# Redesigning a minibinder against ribosomal protein uS2

A phenylalanine on a loop is the landmark of this site on bacterial small ribosomal subunit protein uS2. Nearby are a histidine, a helix, and strands carrying further hydrophobic side chains. All structures and binding effects described here come from computation, not experiment.

Target sequence: MSNSPTNMPMRDLLQAGAHFGHQTRFWNPKMNQYIFGARNKIHIINLEHTVKAFNEALTYVNGLAAKNNKVLFVGTKRAASGVIREQALRAGQPYVDHRWLGGMLTNWKTLRQSINRLKELEKQAEDGTFAKLTKREALERTRAMEKLERSLGGIKNMGGLPDAIFVVDVDHEAIAIKEAKNLGIPVIGIVDTNSNPDNVDYIIPANDDAIRAVTLYVTRMADAIIAGKEYAKTQAGGAAEAPAAEDVQTEEAAAPEADSAE

Starting binder, 82 residues: GYEDLVEYLRERGQSEDTVELLREAVEAFLRMIESKDRDYKARQYERYLKKTVELYDAMEALLPQSEVDEFFRMHLMFLAGQ

Predicted complex (target, then binder):
Amino acid sequence: MSNSPTNMPMRDLLQAGAHFGHQTRFWNPKMNQYIFGARNKIHIINLEHTVKAFNEALTYVNGLAAKNNKVLFVGTKRAASGVIREQALRAGQPYVDHRWLGGMLTNWKTLRQSINRLKELEKQAEDGTFAKLTKREALERTRAMEKLERSLGGIKNMGGLPDAIFVVDVDHEAIAIKEAKNLGIPVIGIVDTNSNPDNVDYIIPANDDAIRAVTLYVTRMADAIIAGKEYAKTQAGGAAEAPAAEDVQTEEAAAPEADSAE
Amino acid sequence: GYEDLVEYLRERGQSEDTVELLREAVEAFLRMIESKDRDYKARQYERYLKKTVELYDAMEALLPQSEVDEFFRMHLMFLAGQ
Repeated sequence: MSNSPTNMPMRDLLQAGAHFGHQTRFWNPKMNQYIFGARNKIHIINLEHTVKAFNEALTYVNGLAAKNNKVLFVGTKRAASGVIREQALRAGQPYVDHRWLGGMLTNWKTLRQSINRLKELEKQAEDGTFAKLTKREALERTRAMEKLERSLGGIKNMGGLPDAIFVVDVDHEAIAIKEAKNLGIPVIGIVDTNSNPDNVDYIIPANDDAIRAVTLYVTRMADAIIAGKEYAKTQAGGAAEAPAAEDVQTEEAAAPEADSAE
Repeated sequence: GYEDLVEYLRERGQSEDTVELLREAVEAFLRMIESKDRDYKARQYERYLKKTVELYDAMEALLPQSEVDEFFRMHLMFLAGQ
């Protein structure tokens, strides 16, 4: 019951150290309502707020996923970038893990041209075009492709603007948040005690530095999205048709116990 | 304070083994925040997390969720110097 895809147990937050905020002299007073106090210059976050906020955010992204809506995962600081990429890919969601480029959302039309260039370079690398170039020309295109892939690889198949963004460390990703706010795209954010909660629609007060904690947040966000996609497939197929994902996973109906016709 | 946490556990029938888990978690926390040695702080941080989860599990096995939640609210307030 407490391990549902939209429930973040306090136990898991405690285990990850999510309650350890930043040094007291760097705190943001707008975070005061989420803080018990400080010991040896470290704020201690009230995880009851965090559990409630996380459950609300997980429920929200689960619902978006059930409608085939997209959540853009954003985390470019070192503690977050690896798990952001891994978990967004696992959930089939777009991501930005290297560096937020100004205009990635607000100037999407222009950014699409850079995405098209990346796709063009990828095609040339596969179809033998590089073999027809000088060594210098081929190297230049390879380097251009690698640079574009770092910045755009996570959004090259996004197809349009996301329906929400999920941000680890809202101060670090302030530009992404401002762009989302300007476009009316909902923002879900991990907000540490030194960070500004303004323009964040789903404020999750928690540690944003510890790798274990960030891994927990991003993984659970991905889990909620995956569950929403699976629930939607089950509801759509449960009355009349077998889920297509079973065919993709090579699950054969050789011995099915499920009766999707009911 | 610390004595309030211990009393809370004893009033709810928790074993002295559970009270020892609390003592170990608090000890690890205090050693962690007082140390300047990076490796020692890291070891005490991990010990604190481990003992805190063991304490949580011991309490959850026997107590209603509302009492576990109240205890950990008090525990975090204590860590915060309240």

The landmark is target F20, which the binder meets with helices 2 and 3. Binder helix 3 also runs past target R11, L14 and Q15, while helix 4 covers target H19, F36 and I44. Each design alters the current lead, initially the starting binder, at several positions, so no outcome can be assigned to a single change.

## F29S, D57M and F78E

Together, F29S, D57M and F78E are predicted to be very damaging. No reliable binding arrangement emerges. Serine on helix 2 cannot match the ring that lay against target F20 and R39, and methionine on helix 3 cannot keep the salt bridge to target R11. Binder F78, on helix 4, hydrogen-bonds to target R39 through its backbone, so that side chain's role is less clear.

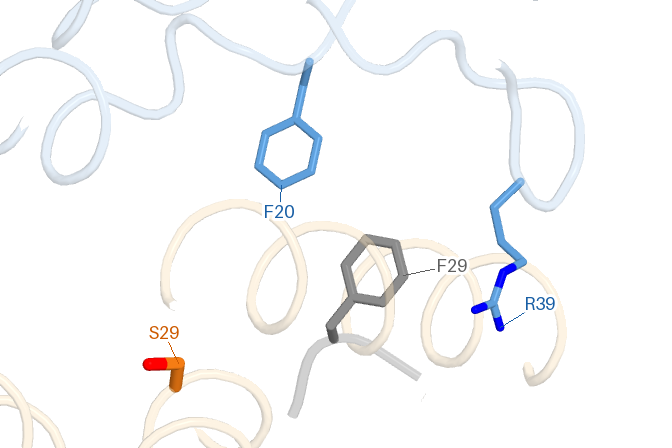
F29S is overlaid on the earlier pose near target F20 and R39, with the old side chain gray, the new one orange and target residues blue. Only one of the repeated predictions is pictured each time, with dashes for its possible hydrogen bonds; a bond that most other predictions lack is treated as absent in the text.

## M32Q, Y56Q and L76I

The combination of M32Q, Y56Q and L76I is strongly disfavored by the calculation, which cannot place the binder with certainty. Polar glutamines replace side chains that touched target F20 from helix 2 and target R11 and L14 from helix 3. Isoleucine branches closer to the backbone than leucine and may fit less well among target H19, F36, I44 and L47.

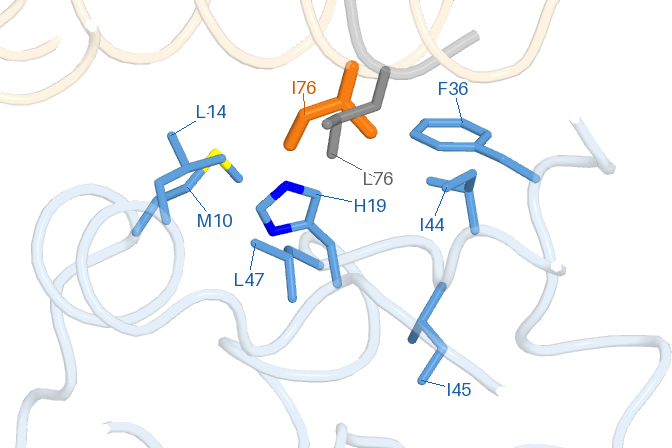
L76I is shown with target H19, F36, I44 and L47.

## E34R, Y48F and L79I

With E34R, Y48F and L79I, the design is expected to be a much weaker binder. Its position on the target is unresolved. Y48F removes the hydroxyl available to hydrogen-bond with target H19. Binder E34 only grazed target N40 from helix 2, and binder L79 held target R39 through its backbone, so the old contacts explain little of so large an effect.

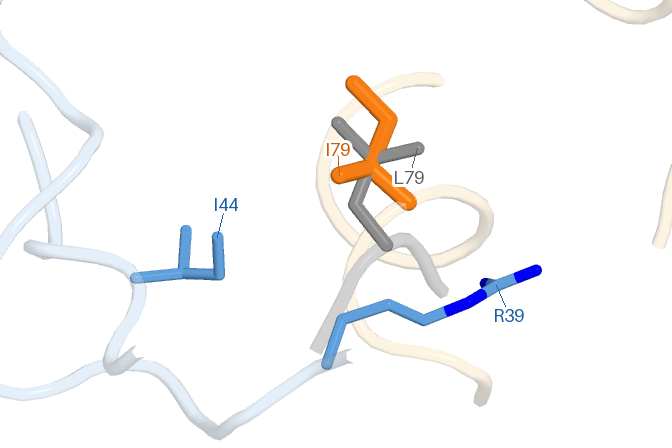
L79I is shown beside target R39 and I44.

## Y45I, Y48F and Q82R

Y45I, Y48F and Q82R are predicted to be highly damaging as a set. On helix 3, I45 gives up the tyrosine's contact with target F20, while F48 keeps F20 but loses target H19. The terminal R82 retains a hydrogen bond to the backbone of target F36 and adds contact with that residue. The backbone bond between binder A80 and target A38 disappears. Thinner cover around the target loop may contribute.

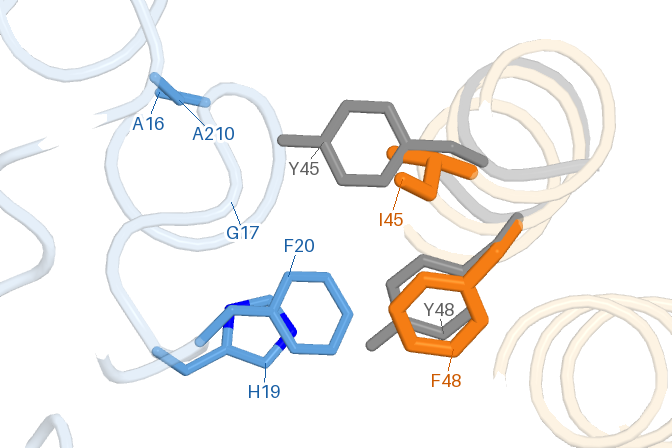
Y48F and Y45I are shown near target H19 and F20.

## E46Q, L76A and L79Y

Introducing E46Q, L76A and L79Y gives what is expected to be a far weaker binder, with no dependable docking. Glutamine on helix 3 lacks the charge that paired with target R212. Alanine probably leaves a gap among target H19, F36 and I44, while tyrosine adds bulk where the binder backbone meets target R39.

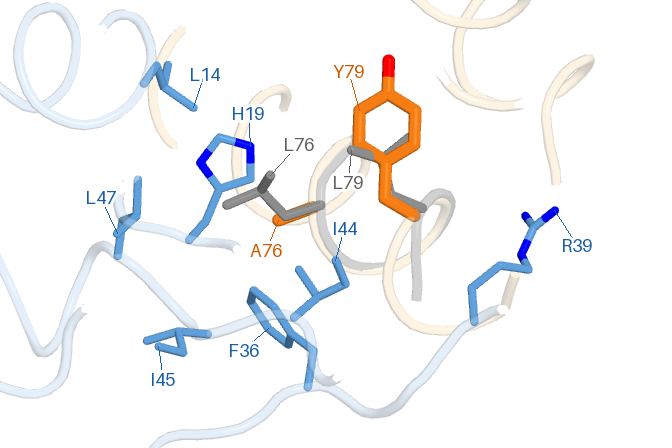
L76A and L79Y are overlaid on the earlier pose near target H19, F36, R39 and I44.

## Y48H, L76F and M77K

Y48H, L76F and M77K are together predicted to be advantageous, and this design becomes the current lead. On helix 4, F76 keeps target H19, F36 and I44 and trades L47 for L14, plausibly because a broad ring spans this hydrophobic patch well. K77 still lies against target F36, as lysine's hydrocarbon stem allows.

Binder H48 keeps target F20 but loses H19, so that hydrogen bond is evidently dispensable here. Binder L49 gains target G17, and binder V53 gains target R11 and L14. The gain comes despite binder R73 making less contact with target E48, and binder A80 losing target I44 and its backbone bond to A38.

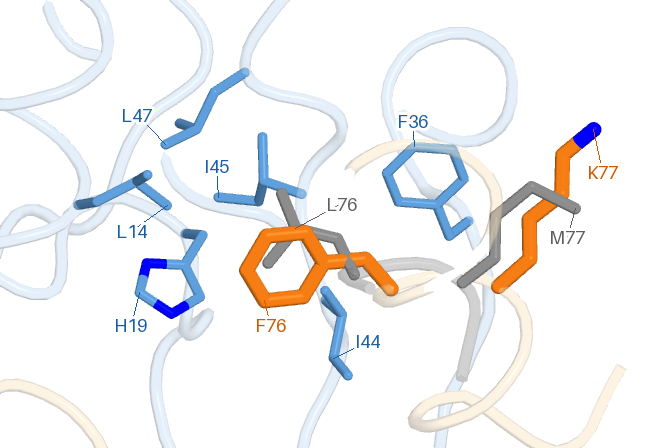
L76F and M77K are shown with target L14, H19, F36 and I44.

## I33Q, V53W and Q82V

I33Q, V53W and Q82V are heavily disfavored by the calculation. The complex is left undefined. Glutamine replaces a hydrophobic helix 2 side chain beside target R39 and N40, and tryptophan may crowd the space valine occupied against target R11, L14 and Q15. Valine at the binder's terminus has no side-chain donor for the backbone of target F36.

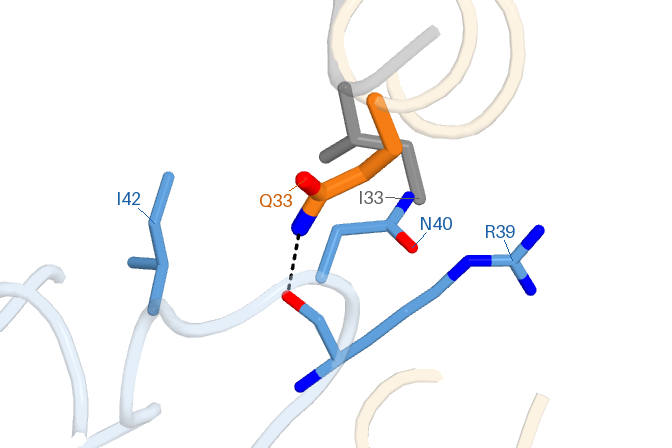
I33Q is shown with target R39, N40 and I42.

## E46D, D69A and F72H

The design carrying E46D, D69A and F72H is expected to be a much weaker binder. The shorter D46 loses the salt bridge to target R212. On helix 4, A69 removes a negative charge near target E48, and H72 reaches target M10, R11 and L14, where phenylalanine only brushed L14.

The binder also moves. Its E27 pairs with target R39 and its L30 meets R39 and N40, but its F29 leaves target I44, and its I33 loses R39 and the backbone bond to N40. The new contacts apparently do not compensate.

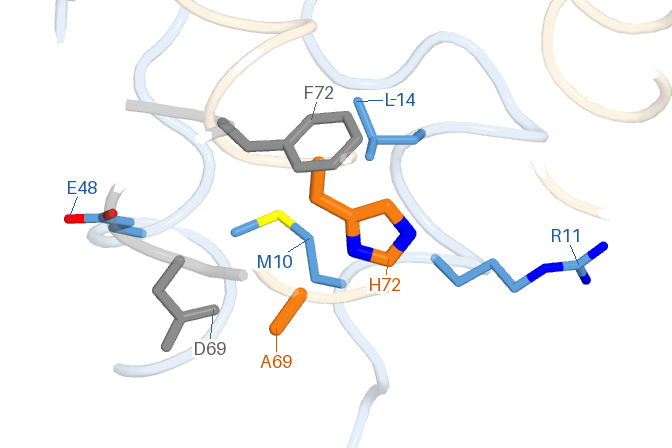
F72H and D69A are shown with target M10, R11, L14 and E48.

## F29M, D57S and F76Y

F29M, D57S and F76Y are predicted to be severely damaging, and yield no trustworthy model of the complex. Methionine replaces the ring touching target F20 and I44, and serine forfeits the salt bridge to target R11. Tyrosine brings a hydroxyl to a largely hydrophobic patch, where it may lack room or a partner.

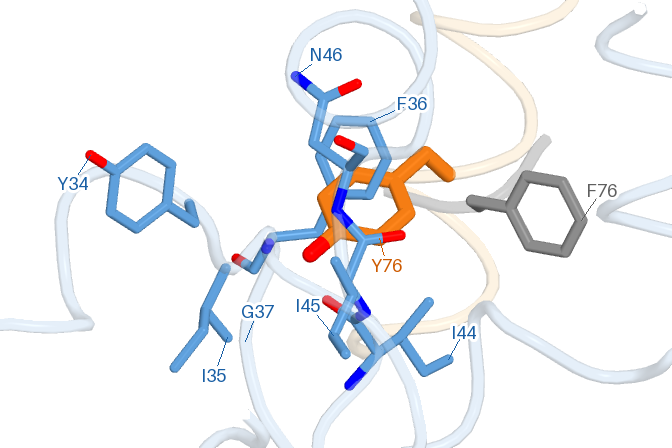
F76Y is overlaid on the earlier pose near target F36, G37 and I44.

## L49V, F76L and F78D

Combining L49V, F76L and F78D is strongly disfavored by the calculation. The restored L76 touches target L14, H19, F36, I44 and L47, and D78 preserves the backbone bond to target R39. On helix 3, V49 meets target Q15 instead of G17, binder V53 loses target R11 and L14, and binder Y56 loses target M10. Helix 4 picks up target M10 and I44 through D69 and A80, so the cost may lie in a looser helix 3.

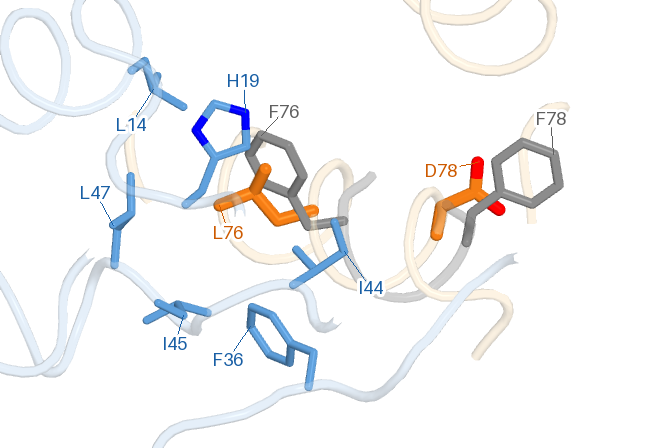
F76L and F78D are shown with target L14, H19, F36 and I44.

## E7R, M32W and D69V

With E7R, M32W and D69V, the design is expected to be a stronger binder, and it takes over as the current lead. On helix 2, W32 rests against target F20 and I42, which methionine only skimmed, and binder I33 also gains I42. The large indole seems suited to covering both hydrophobic side chains.

V69 replaces a likely repulsion from target E48 with direct contact. Position 7, on helix 1, has no lasting contact with the target before or after, and binder V53 loses target L14.

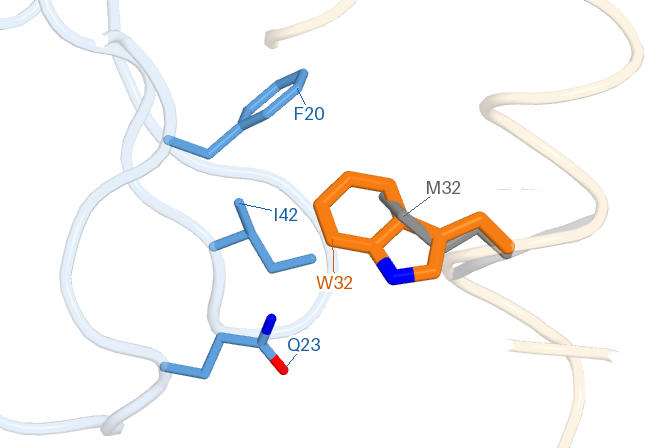
M32W is shown with target F20, Q23 and I42.

## T52A, V53L and Y56Q

T52A, V53L and Y56Q, all on helix 3, are predicted to be very damaging. The binder finds no convincing placement. Alanine shrinks the side chain touching target L14, leucine enlarges the one against target R11 and Q15, and glutamine removes the ring covering target M10, R11 and L14. The fit between the two helices probably suffers.

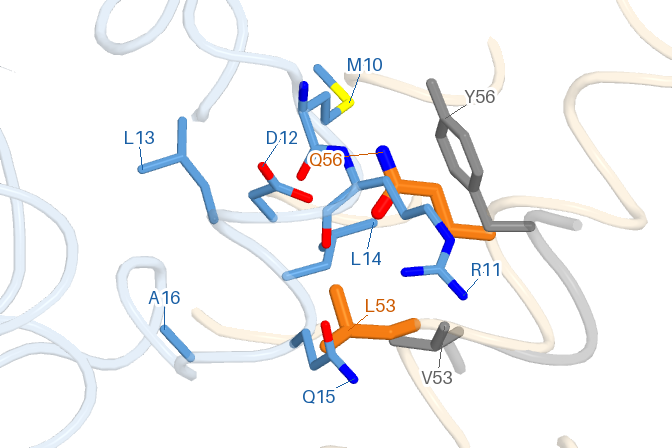
Y56Q and V53L are overlaid on the earlier pose along target M10, R11, L14 and Q15.

## E46L, F76Y and L79F

E46L, F76Y and L79F give a design expected to be a far weaker binder, whose orientation remains uncertain. Leucine cannot form the salt bridge to target R212, and phenylalanine adds bulk near target R39. Tyrosine again brings a hydroxyl toward target L14, H19, F36 and I44, though its own effect is still not isolated.

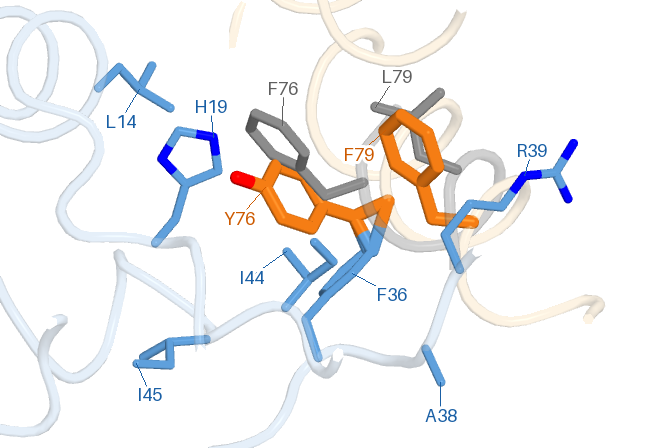
F76Y and L79F are shown with target L14, H19, F36, R39 and I44.

## E46D, L49P and A80K

The trio of E46D, L49P and A80K is sharply disfavored by the calculation. No credible complex results. Aspartate may fall short of target R212, and proline probably distorts helix 3 where it passes target G17. Lysine needs much more room than the helix 4 alanine beside target F36 and G37.

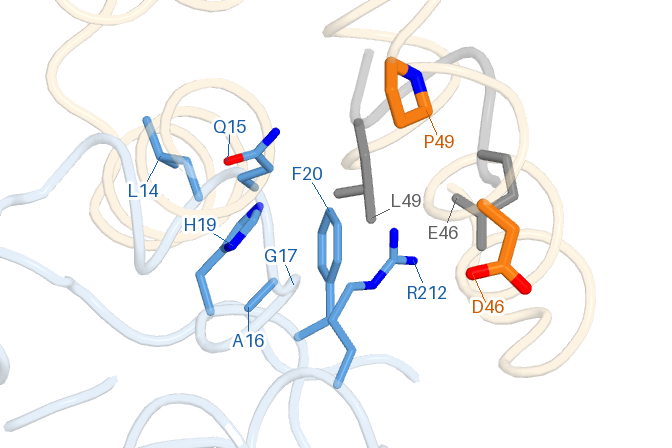
L49P and E46D are overlaid on the earlier pose near target G17 and R212.

## W32L, H48W and V69T

W32L, H48W and V69T are jointly predicted to be highly damaging. Binder W48 touches both target H19 and F20, and binder T69 stays against target E48, but L32 loses target F20 and I42. Binder F29, I33 and Y56 also lose target F20, I42 and M10, respectively. Extra aromatic bulk on helix 3 apparently does not make up for its loss from helix 2.

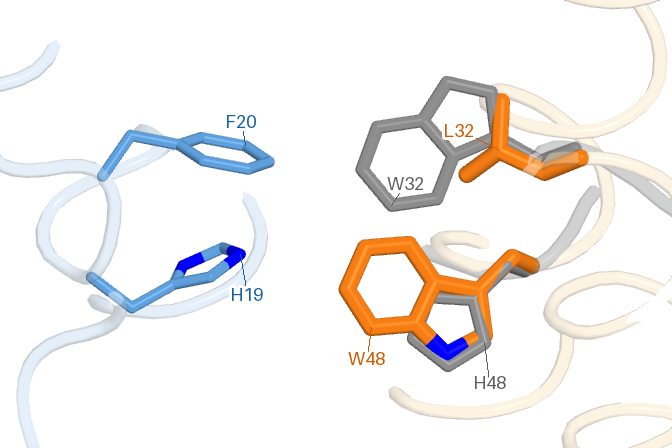
W32L and H48W are shown near target H19 and F20, with the old binder overlaid on the new pose.

## F29L, L30A and Y45N

After F29L, L30A and Y45N, the design is expected to be a much weaker binder. Binder L29 keeps target F20 but loses I44, A30 loses a marginal helix 2 contact with target R39, and N45 only brushes F20. Although binder F72 gains target L14, removing the rings probably leaves F20 less well enclosed.

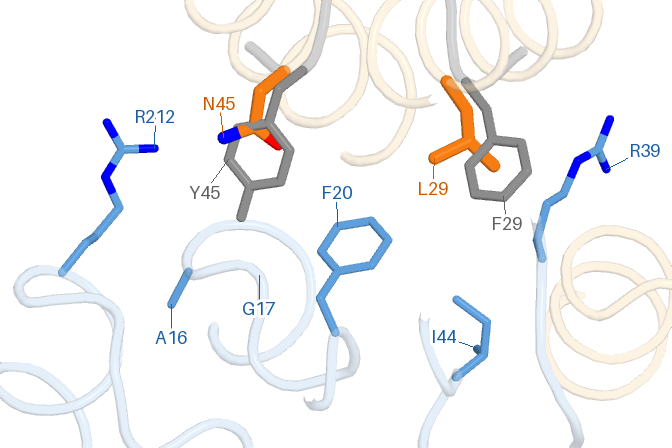
F29L and Y45N are shown with target F20, R39 and I44.

## F76M, K77I and L79I

F76M, K77I and L79I, all on helix 4, are strongly disfavored by the calculation, leaving the binding mode in doubt. Flexible methionine replaces the ring amid target L14, H19, F36 and I44. The isoleucines, less suited to a helix than the residues they replace, may unsettle the segment that meets target F36 and R39.

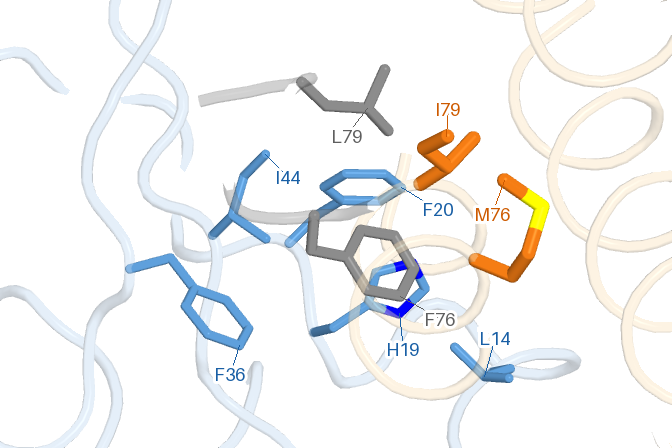
F76M and L79I are overlaid on the earlier pose near target L14, H19, F36 and I44.

## What this target wants from a binder

The best design carries E7R, M32W, Y48H, D69V, L76F and M77K. It is predicted to be a much stronger binder than the start, and its interface is modelled with confidence.

Final sequence: GYEDLVRYLRERGQSEDTVELLREAVEAFLRWIESKDRDYKARQYERHLKKTVELYDAMEALLPQSEVVEFFRMHFKFLAGQ

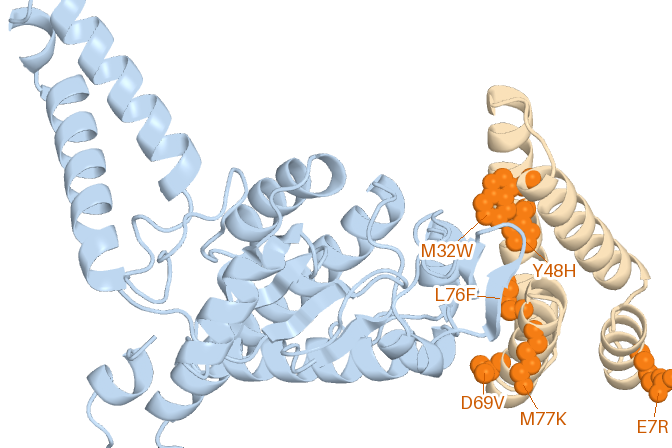
The final complex shows the target in pale blue and the binder in pale orange, with side chains that differ from the start as orange spheres.

The predictions favor surrounding target F20 with rings: binder F29, W32, Y45 and H48, with W32 and I33 also covering target I42. They favor phenylalanine at binder position 76, spanning target L14, H19, F36 and I44, with K77 and a small A80 against F36. Along the target helix bearing M10, R11, L14 and Q15, they favor compact binder T52 and V53 followed by aromatic Y56.

At the edges, the favored design pairs binder E46, D57 and R73 with target R212, R11 and E48, respectively, and places uncharged V69 beside E48. The backbones of binder I33 and L79 hydrogen-bond to target N40 and R39, and binder Q82 bonds to the backbone of target F36.

The calculations argue against stripping rings from around target F20, breaking the salt bridges, crowding binder positions 53 and 80, putting proline in helix 3, or replacing binder F76 with tyrosine or a nonaromatic side chain. Each of these cautions rests on changes made in combination.